How does a binder grip a patch of loops that offers mostly small hydrophobic surfaces and exposed backbone, with acidic side chains close by? Nonpolar groups need a close fit, while polar groups need partners to replace the water they shed. This is the problem that the negative regulator GrlR sets for a 112-residue nanobody.

Target sequence: MHEVKMRDGIYFVKFKSTIQDFGEGTVVVKDGVVNGGDYGFTYRGRVENNLLKLNAKQHDRNVVSVFGDISDYELILEVKPTDTGYDLVGNTEAIPGVVIQVKAKFIGDQLA

Starting nanobody: EVQLVESGGGLVQAGGSLRLSCVASGITVAKRSFAWYRQPPGNERDWVATIIRGKTLYADSVKGRFTVSRDNAKNTLYLQMNSLEPEDTATYYCWDIKNKIWGQGTLVTVSS

Structure prediction before any mutation:
Amino acid sequence: MHEVKMRDGIYFVKFKSTIQDFGEGTVVVKDGVVNGGDYGFTYRGRVENNLLKLNAKQHDRNVVSVFGDISDYELILEVKPTDTGYDLVGNTEAIPGVVIQVKAKFIGDQLA
Amino acid sequence: EVQLVESGGGLVQAGGSLRLSCVASGITVAKRSFAWYRQPPGNERDWVATIIRGKTLYADSVKGRFTVSRDNAKNTLYLQMNSLEPEDTATYYCWDIKNKIWGQGTLVTVSS
């Protein structure tokens, strides 16, 4: 069946979880590779087989993680297209029982 | 050195109650994130409950019957199990999410 591939470009992302809403940031997608960050975390990952495997790692120890003392974790997110970008839903083994939602809005092409 | 020691398991009749304890050393349980898992005989470990940032999350199979709590003065996590069923028979483990440390487990057997 057809594999979902994220369009190359720059995205504004908003994070939600079953614990609380949090986090806004910017990522760049190129050939299925995702890189970006926000005030407190660096995001790096790769899209394969309709899944984004995304690492989040704290870069500012003064920014409180929504997950408390967990500062380096991996999200596994299913990617679904929307009118303005993508919705992503998934979880992390690092924090069992938590559901993560990400809304990604395409905001422009990256510099070639 | 971080250690987690579970206790409080045993034989109980269906419909009964049991409280498990997980005593921590080398860390404090206050404000830290932990999970309870169980491993039924001959099966994989299944997630039971998570306590994170003052929130508690439960697997559907135990929701309403099991409660996680902590006692900071005793550096101990608790799993209160009510309305026990034979399906709850398992070795129960606590897990320190940040350090990825398991306890040794405590066996709960629920008879009909």

Both chains are numbered sequentially, without an antibody numbering scheme. Every structure here, and every verdict on binding, comes from computation rather than measurement.

The site spans target loops Thr18–Gln20, Val64–Ile70 and Glu93–Val98. The nanobody approaches with CDR2 and CDR3, while its framework residues Tyr37 and Trp47 rest against target Pro96. All substitutions are in the nanobody, and each variant is built on and compared with the current lead, initially the starting design.

How would you describe the impact of Ile52→Ser, Arg53→Ser and Ile97→Arg together?

Prediction: Strongly negative, most likely. In the lead, Ile52 nestles among target Ile19, Phe67 and Ile95, Arg53 hydrogen-bonds to the backbone of target Ser65 and Val66, and Ile97 meets target Pro96. The variant cannot be placed reliably. Lost hydrophobic surface is a plausible cause, but the substitutions cannot be judged separately.

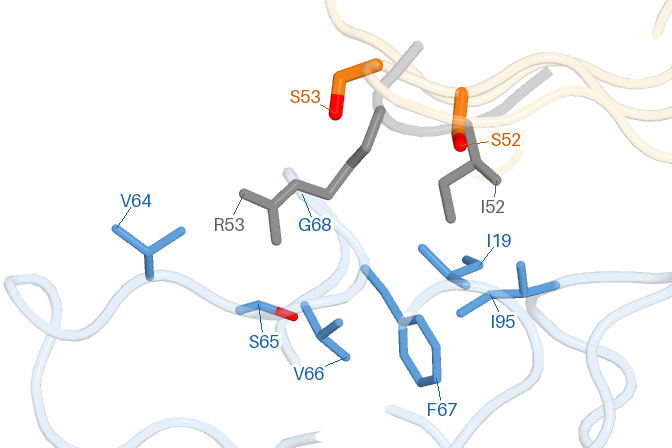
Arg53→Ser and Ile52→Ser are laid onto the lead's pose near target Ile19, Phe67 and Ile95, with old side chains gray, new ones orange and target residues blue. Throughout, dashed lines are the polar contacts of just the one model drawn; the discussion ignores those that don't recur across predictions.

Sort Leu57→Met into one of three bins: stronger binder, weaker binder, or no change.

Prediction: Weaker binder. Leu57, in CDR2, lies against target Gly97 and Val98, whereas methionine yields no dependable binding geometry. Both are hydrophobic, so leucine's branched shape may matter.

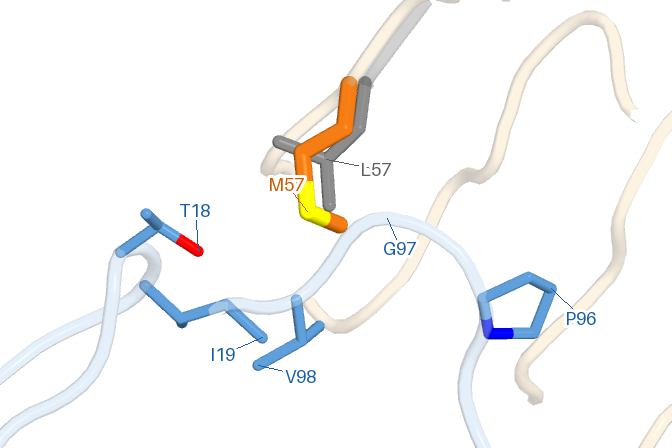
Leu57→Met is shown with target Ile19, Gly97 and Val98.

How is binding affected by Lys55→Met?

Prediction: Negatively. Methionine keeps this CDR2 position against target Ile19 but cannot make lysine's hydrogen bond to that residue's backbone. Nanobody Arg53 also stops leaning on target Val66. Either loss could contribute.

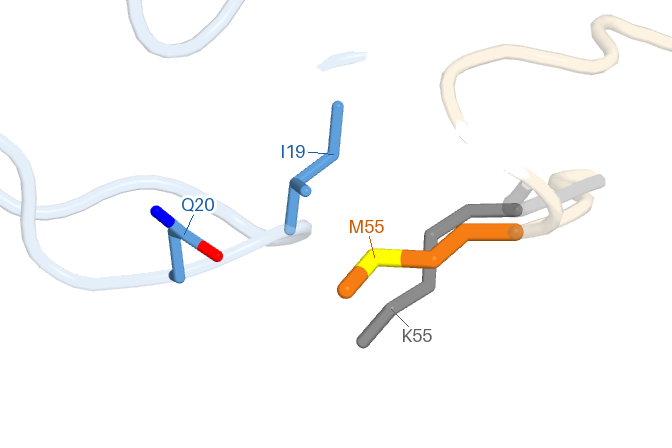
Lys55→Met is shown with target Ile19 and Gln20.

Does combining Arg32→Ser, Ile52→Glu and Arg53→Asn improve binding?

Prediction: No, it makes binding much worse. Arg32, in CDR1, only grazes target Asp69, so the more substantial contacts at stake belong to Ile52 and Arg53. No trustworthy complex emerges. A carboxylate beside target Phe67 and Ile95 would be costly to strip of water, though this variant does not isolate that effect.

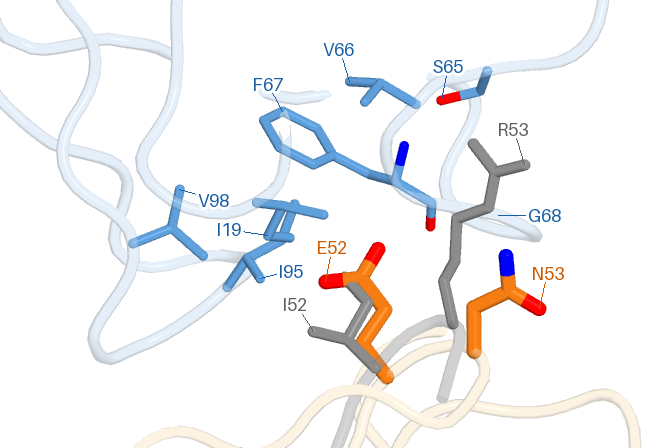
Ile52→Glu and Arg53→Asn are laid onto the lead's pose near target Ile19, Val66, Phe67 and Ile95.

Does Lys98→Asn strengthen binding?

Prediction: No, binding stays about the same, and the lead stands. Lys98, in CDR3, rests against target Asp69, while the shorter asparagine just brushes target Asp69 and Ile70. A positive charge here appears to add little in this design.

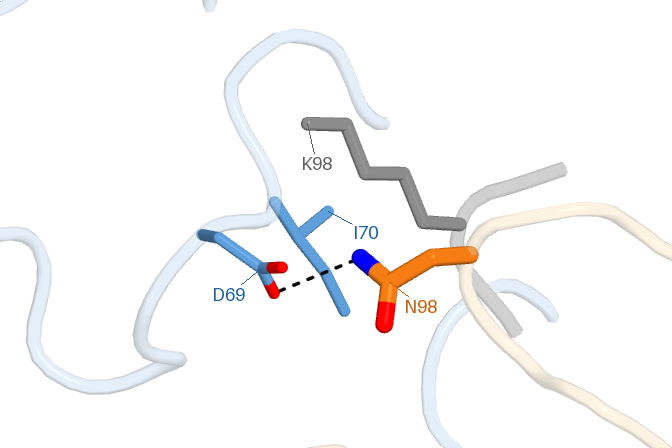
Lys98→Asn is shown with target Asp69 and Ile70.

Comment on whether Ser33→Pro, Thr50→Tyr and Lys55→Glu together favour or disfavour binding.

Prediction: They strongly disfavour it. Ser33 has no persistent partner, but Thr50 and Lys55 hydrogen-bond to the backbone of target Pro96 and Ile19, respectively. The variant's placement is uncertain. Proline constrains CDR1, tyrosine demands room, and glutamate cannot donate lysine's hydrogen bond, so any of them could be responsible.

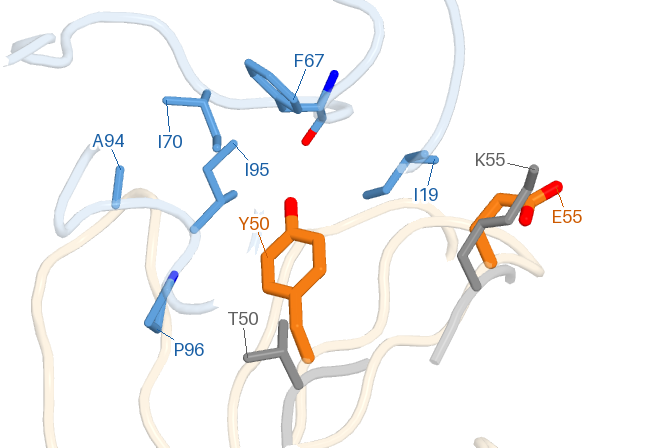
Thr50→Tyr and Lys55→Glu are shown with target Ile19, Ile95 and Pro96.

How would you describe the impact of Ile97→Val?

Prediction: Negligible, most likely, so it is not kept. This CDR3 side chain loses a carbon and shifts its contact from target Pro96 to Ile95, apparently an even trade between hydrophobic neighbours.

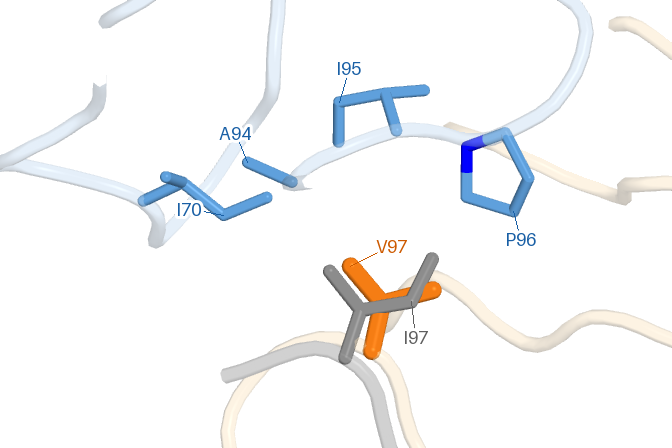
Ile97→Val is shown with target Ala94, Ile95 and Pro96.

Is the variant with Arg32→Lys, Ile52→Val and Gly54→Asp a stronger binder, a weaker binder, or unchanged?

Prediction: A stronger binder, and it becomes the current lead with all three substitutions. Lys32 settles against target Asp69, which arginine only skimmed. Val52 retains isoleucine's partners, and position 54 still makes no lasting contact.

Elsewhere, nanobody Ser33 gains a hydrogen bond to the backbone of target Phe67, Thr50 closes in on target Pro96, and Leu57 reaches target Ile19. Arg53 lets go of target Val66, and Lys55 loses its hydrogen bond to target Ile19, so that bond is evidently not essential. The interface seems to reseat, and no single substitution can claim the credit.

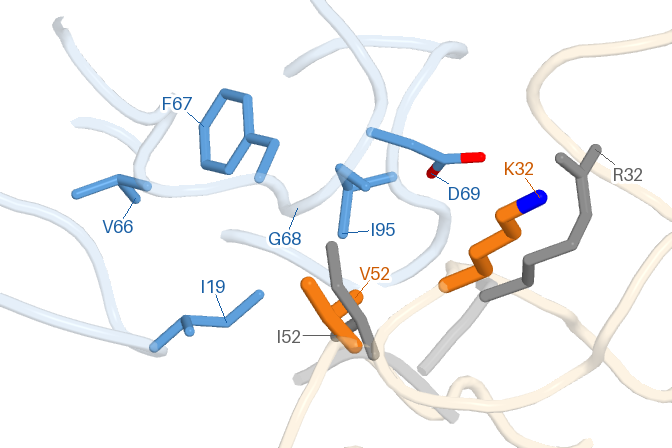
Ile52→Val and Arg32→Lys are shown with target Ile19, Phe67, Asp69 and Ile95.

What does Lys31→Arg do to binding?

Prediction: Nothing much, and the lead is unchanged. Lys31, in CDR1, grazes target Gly68, and arginine has no consistent partner. The position probably lies too far out to matter.

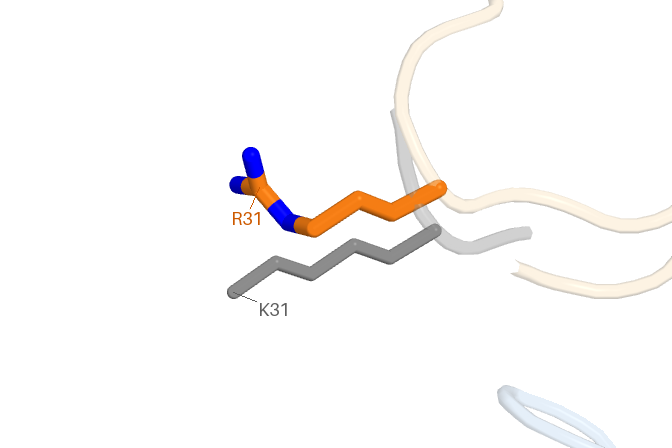
Lys31→Arg is shown with no target residue close enough to draw.

Does Ile97→Tyr improve binding?

Prediction: No, it makes binding far worse. Tyrosine keeps the contacts Ile97 now has with target Ile70, Ala94 and Pro96, and adds Ile95. Nanobody Ser33 and Thr50 also gain contacts, with target Ile70 and Ile95 respectively. However, both Tyr37 and Thr50 lose target Pro96, including Thr50's hydrogen bond. The bulky ring probably pushes the nanobody off the proline.

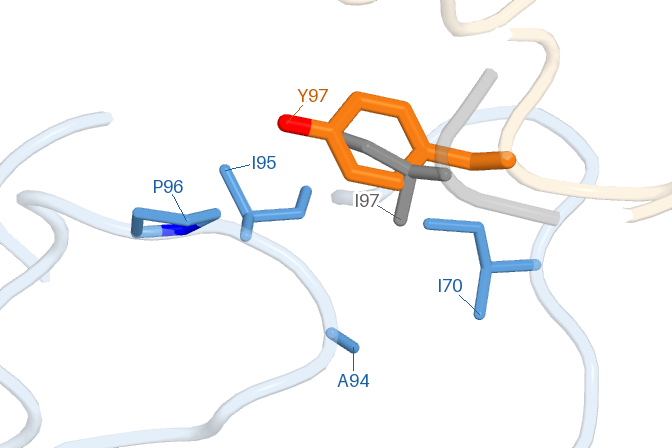
Ile97→Tyr is shown with target Ile70, Ala94, Ile95 and Pro96.

Does Arg53→Lys strengthen binding?

Prediction: No, binding stays about level, and arginine remains. Lysine preserves the contact with target Gly68 but drops the hydrogen bond to the backbone of target Ser65, which therefore seems dispensable.

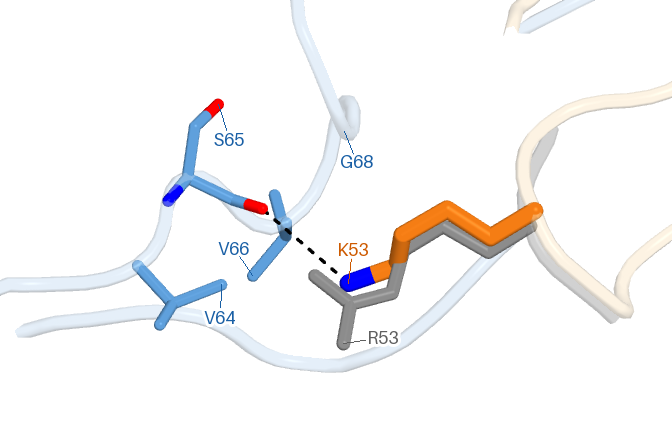
Arg53→Lys is shown with target Ser65, Val66 and Gly68.

Do Val52→Ile, Leu57→Tyr and Ile97→Asn together favour or disfavour binding?

Prediction: They heavily disfavour it. The original side chains all meet nonpolar parts of the target, and the variant finds no convincing fit. Isoleucine at 52 was tolerated in the starting design, so suspicion falls more on the large ring at 57 or the polar amide at 97.

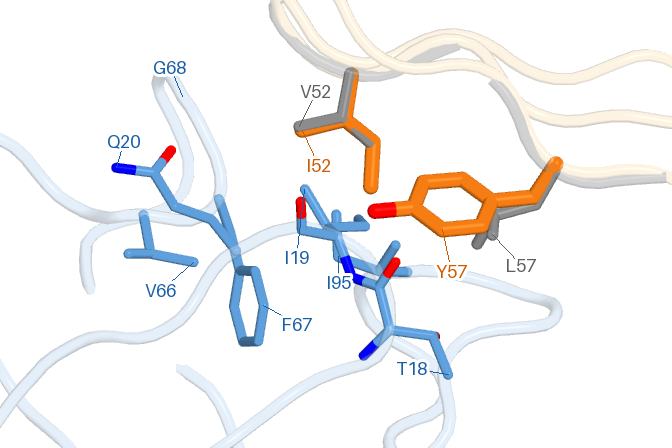
Leu57→Tyr and Val52→Ile are laid onto the lead's pose near target Thr18, Ile19 and Phe67.

What is the impact of Ile97→Val on the current lead?

Prediction: Positive, most likely, and this variant takes over as lead. Valine keeps target Ile70, Ala94 and Pro96 as partners. Nanobody Ala35 now reaches target Pro96, Trp47 hydrogen-bonds to that proline's backbone, and Leu57 touches target Thr18. In exchange, Tyr37 loses target Pro96, Val52 loses target Ile95, and Arg53 loses its bond to target Ser65.

The smaller side chain may let the proline sit more snugly. This substitution was neutral earlier, so its benefit appears to depend on the changes at 32, 52 or 54.

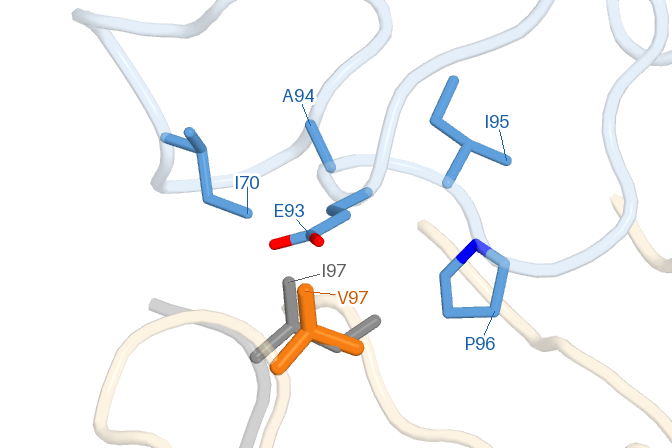
Ile97→Val is shown with target Ile70, Ala94 and Pro96.

Which bin does Lys32→Asn belong in: stronger, weaker, or no change?

Prediction: Much weaker. The short, neutral asparagine hardly reaches target Asp69. Nanobody Lys98 forms a salt bridge with that aspartate, and Val52 and Leu57 pick up target Ile95 and Gly97. But Ala35 and Thr50 lose their close fit to target Pro96, and Trp47 loses its hydrogen bond there. Lys32 may help hold the whole interface in register.

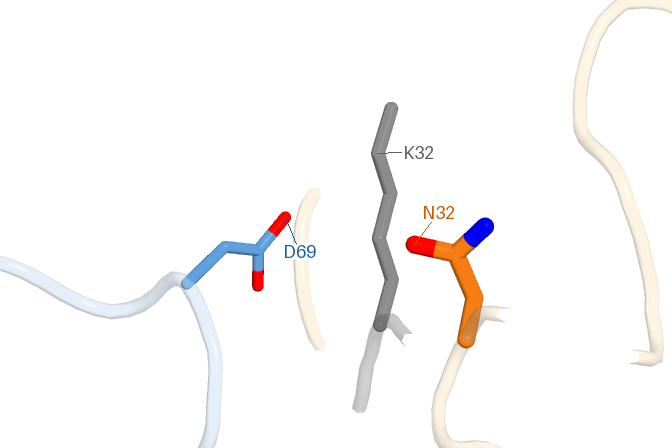
Lys32→Asn is shown with target Asp69.

How is binding affected by Ser33→Lys, Val52→Ala and Arg53→His together?

Prediction: Very negatively. In the lead, Ser33 lightly borders target Phe67, Asp69, Ile70 and Ala94, Val52 meets target Phe67, and Arg53 meets target Gly68. The variant has no well-defined position. Lysine may crowd the interface, or alanine leave a gap, but these effects cannot be separated.

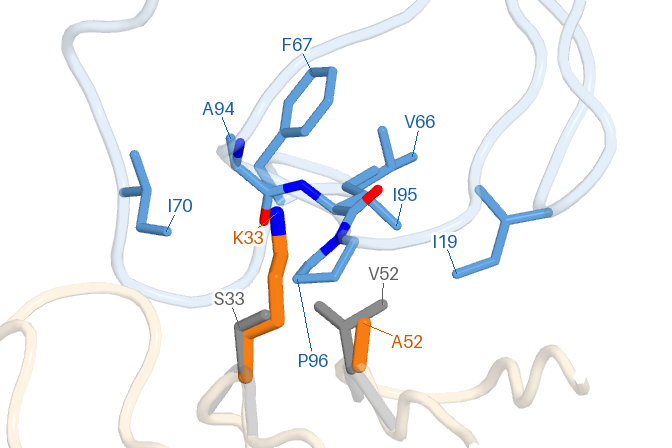
Ser33→Lys and Val52→Ala are laid onto the lead's pose near target Phe67, Ile70 and Ala94.

Does combining Lys31→Tyr, Arg53→Ile and Lys100→Arg improve binding?

Prediction: No, it is roughly neutral, and none is retained. Tyr31 skims target Gly68 and Asp69 as lysine does. Ile53 keeps target Gly68 and adds Val66, while Arg100, in CDR3, preserves lysine's salt bridge with target Glu93. These positions look tolerant, although opposing effects could cancel.

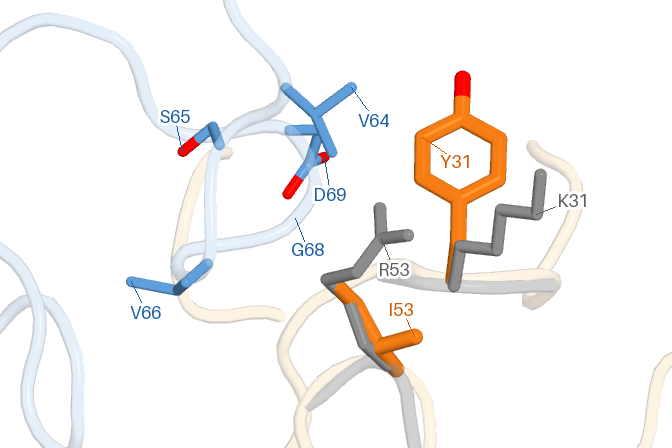
Arg53→Ile and Lys31→Tyr are shown with target Val66, Gly68 and Asp69.

Do Ala35→Ser, Lys55→Ile and Leu57→Ile together strengthen binding?

Prediction: No, binding gets much weaker. The more polar Ser35 scarcely meets target Pro96. Ile55 still touches target Ile19, but Ile57 trades target Thr18 and Ile19 for Gly97, keeping Val98. Although Val52 regains target Ile95, Trp47's hydrogen bond, Thr50's close fit to target Pro96 and Lys100's salt bridge all disappear. This suggests a shifted interface, without identifying the cause.

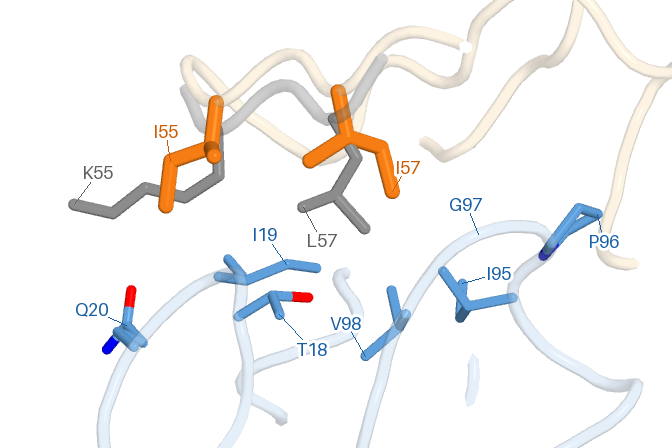
Leu57→Ile and Lys55→Ile are shown with target Thr18, Ile19, Gly97 and Val98.

Comment on whether Leu57→Met favours or disfavours binding in the current lead.

Prediction: It strongly disfavours binding. Methionine keeps target Ile19 and Val98 but loses Thr18. Val52 regains target Ile95, while Ala35's contact and Trp47's hydrogen bond with target Pro96 vanish, along with Lys100's salt bridge. As before, the flexible, unbranched chain seems a poor stand-in for leucine.

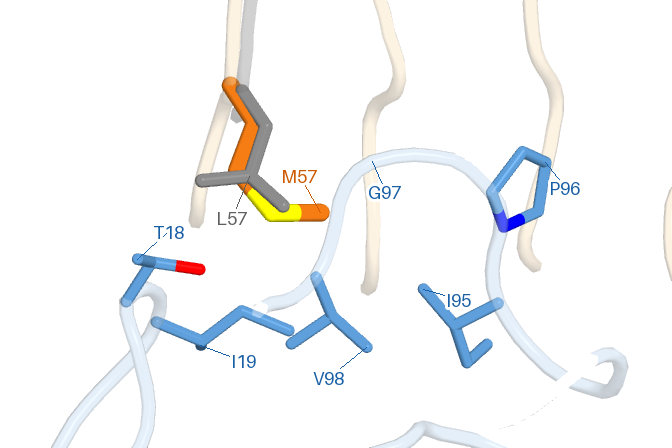
Leu57→Met is shown with target Thr18, Ile19 and Val98.

The best design overall carries Arg32→Lys, Ile52→Val, Gly54→Asp and Ile97→Val. It is predicted to bind far better than the start, with moderate confidence in the modelled interface.

Final nanobody: EVQLVESGGGLVQAGGSLRLSCVASGITVAKKSFAWYRQPPGNERDWVATIVRDKTLYADSVKGRFTVSRDNAKNTLYLQMNSLEPEDTATYYCWDVKNKIWGQGTLVTVSS

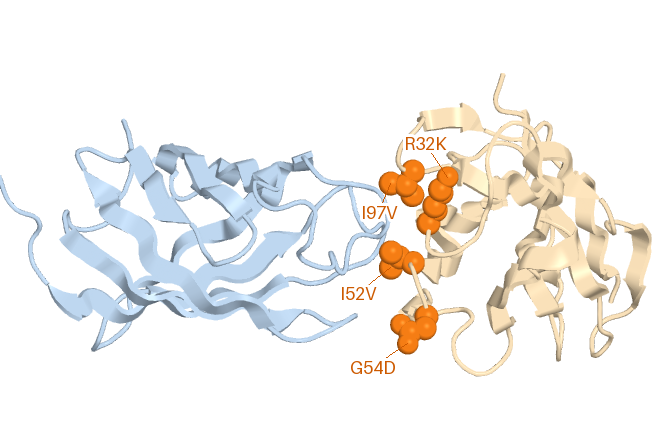
The final complex shows the target in pale blue, the nanobody in pale orange, and side chains differing from the start as orange spheres.

What does GrlR want from a binder? The predictions favour a close fit around target Pro96, with small nonpolar Ala35 and Val97 against it and Trp47 and Thr50 hydrogen-bonding to its backbone. They favour a compact branched side chain at nanobody position 52 against target Phe67, and leucine at 57 across target Thr18, Ile19 and Val98.

Around this core, they favour lysine at 32 beside target Asp69 and lysine at 55 beside target Ile19. Either lysine or arginine at 100 can pair with target Glu93, while positions 31, 53 and 98 appear more forgiving. The predictions argue against a bulky ring at 97, methionine at 55 or 57, and asparagine at 32. Polar replacements at 52 or 97 also look risky, though they appear only in combinations. Above all, the predictions disfavour gaining contacts elsewhere at the cost of the grip on target Pro96.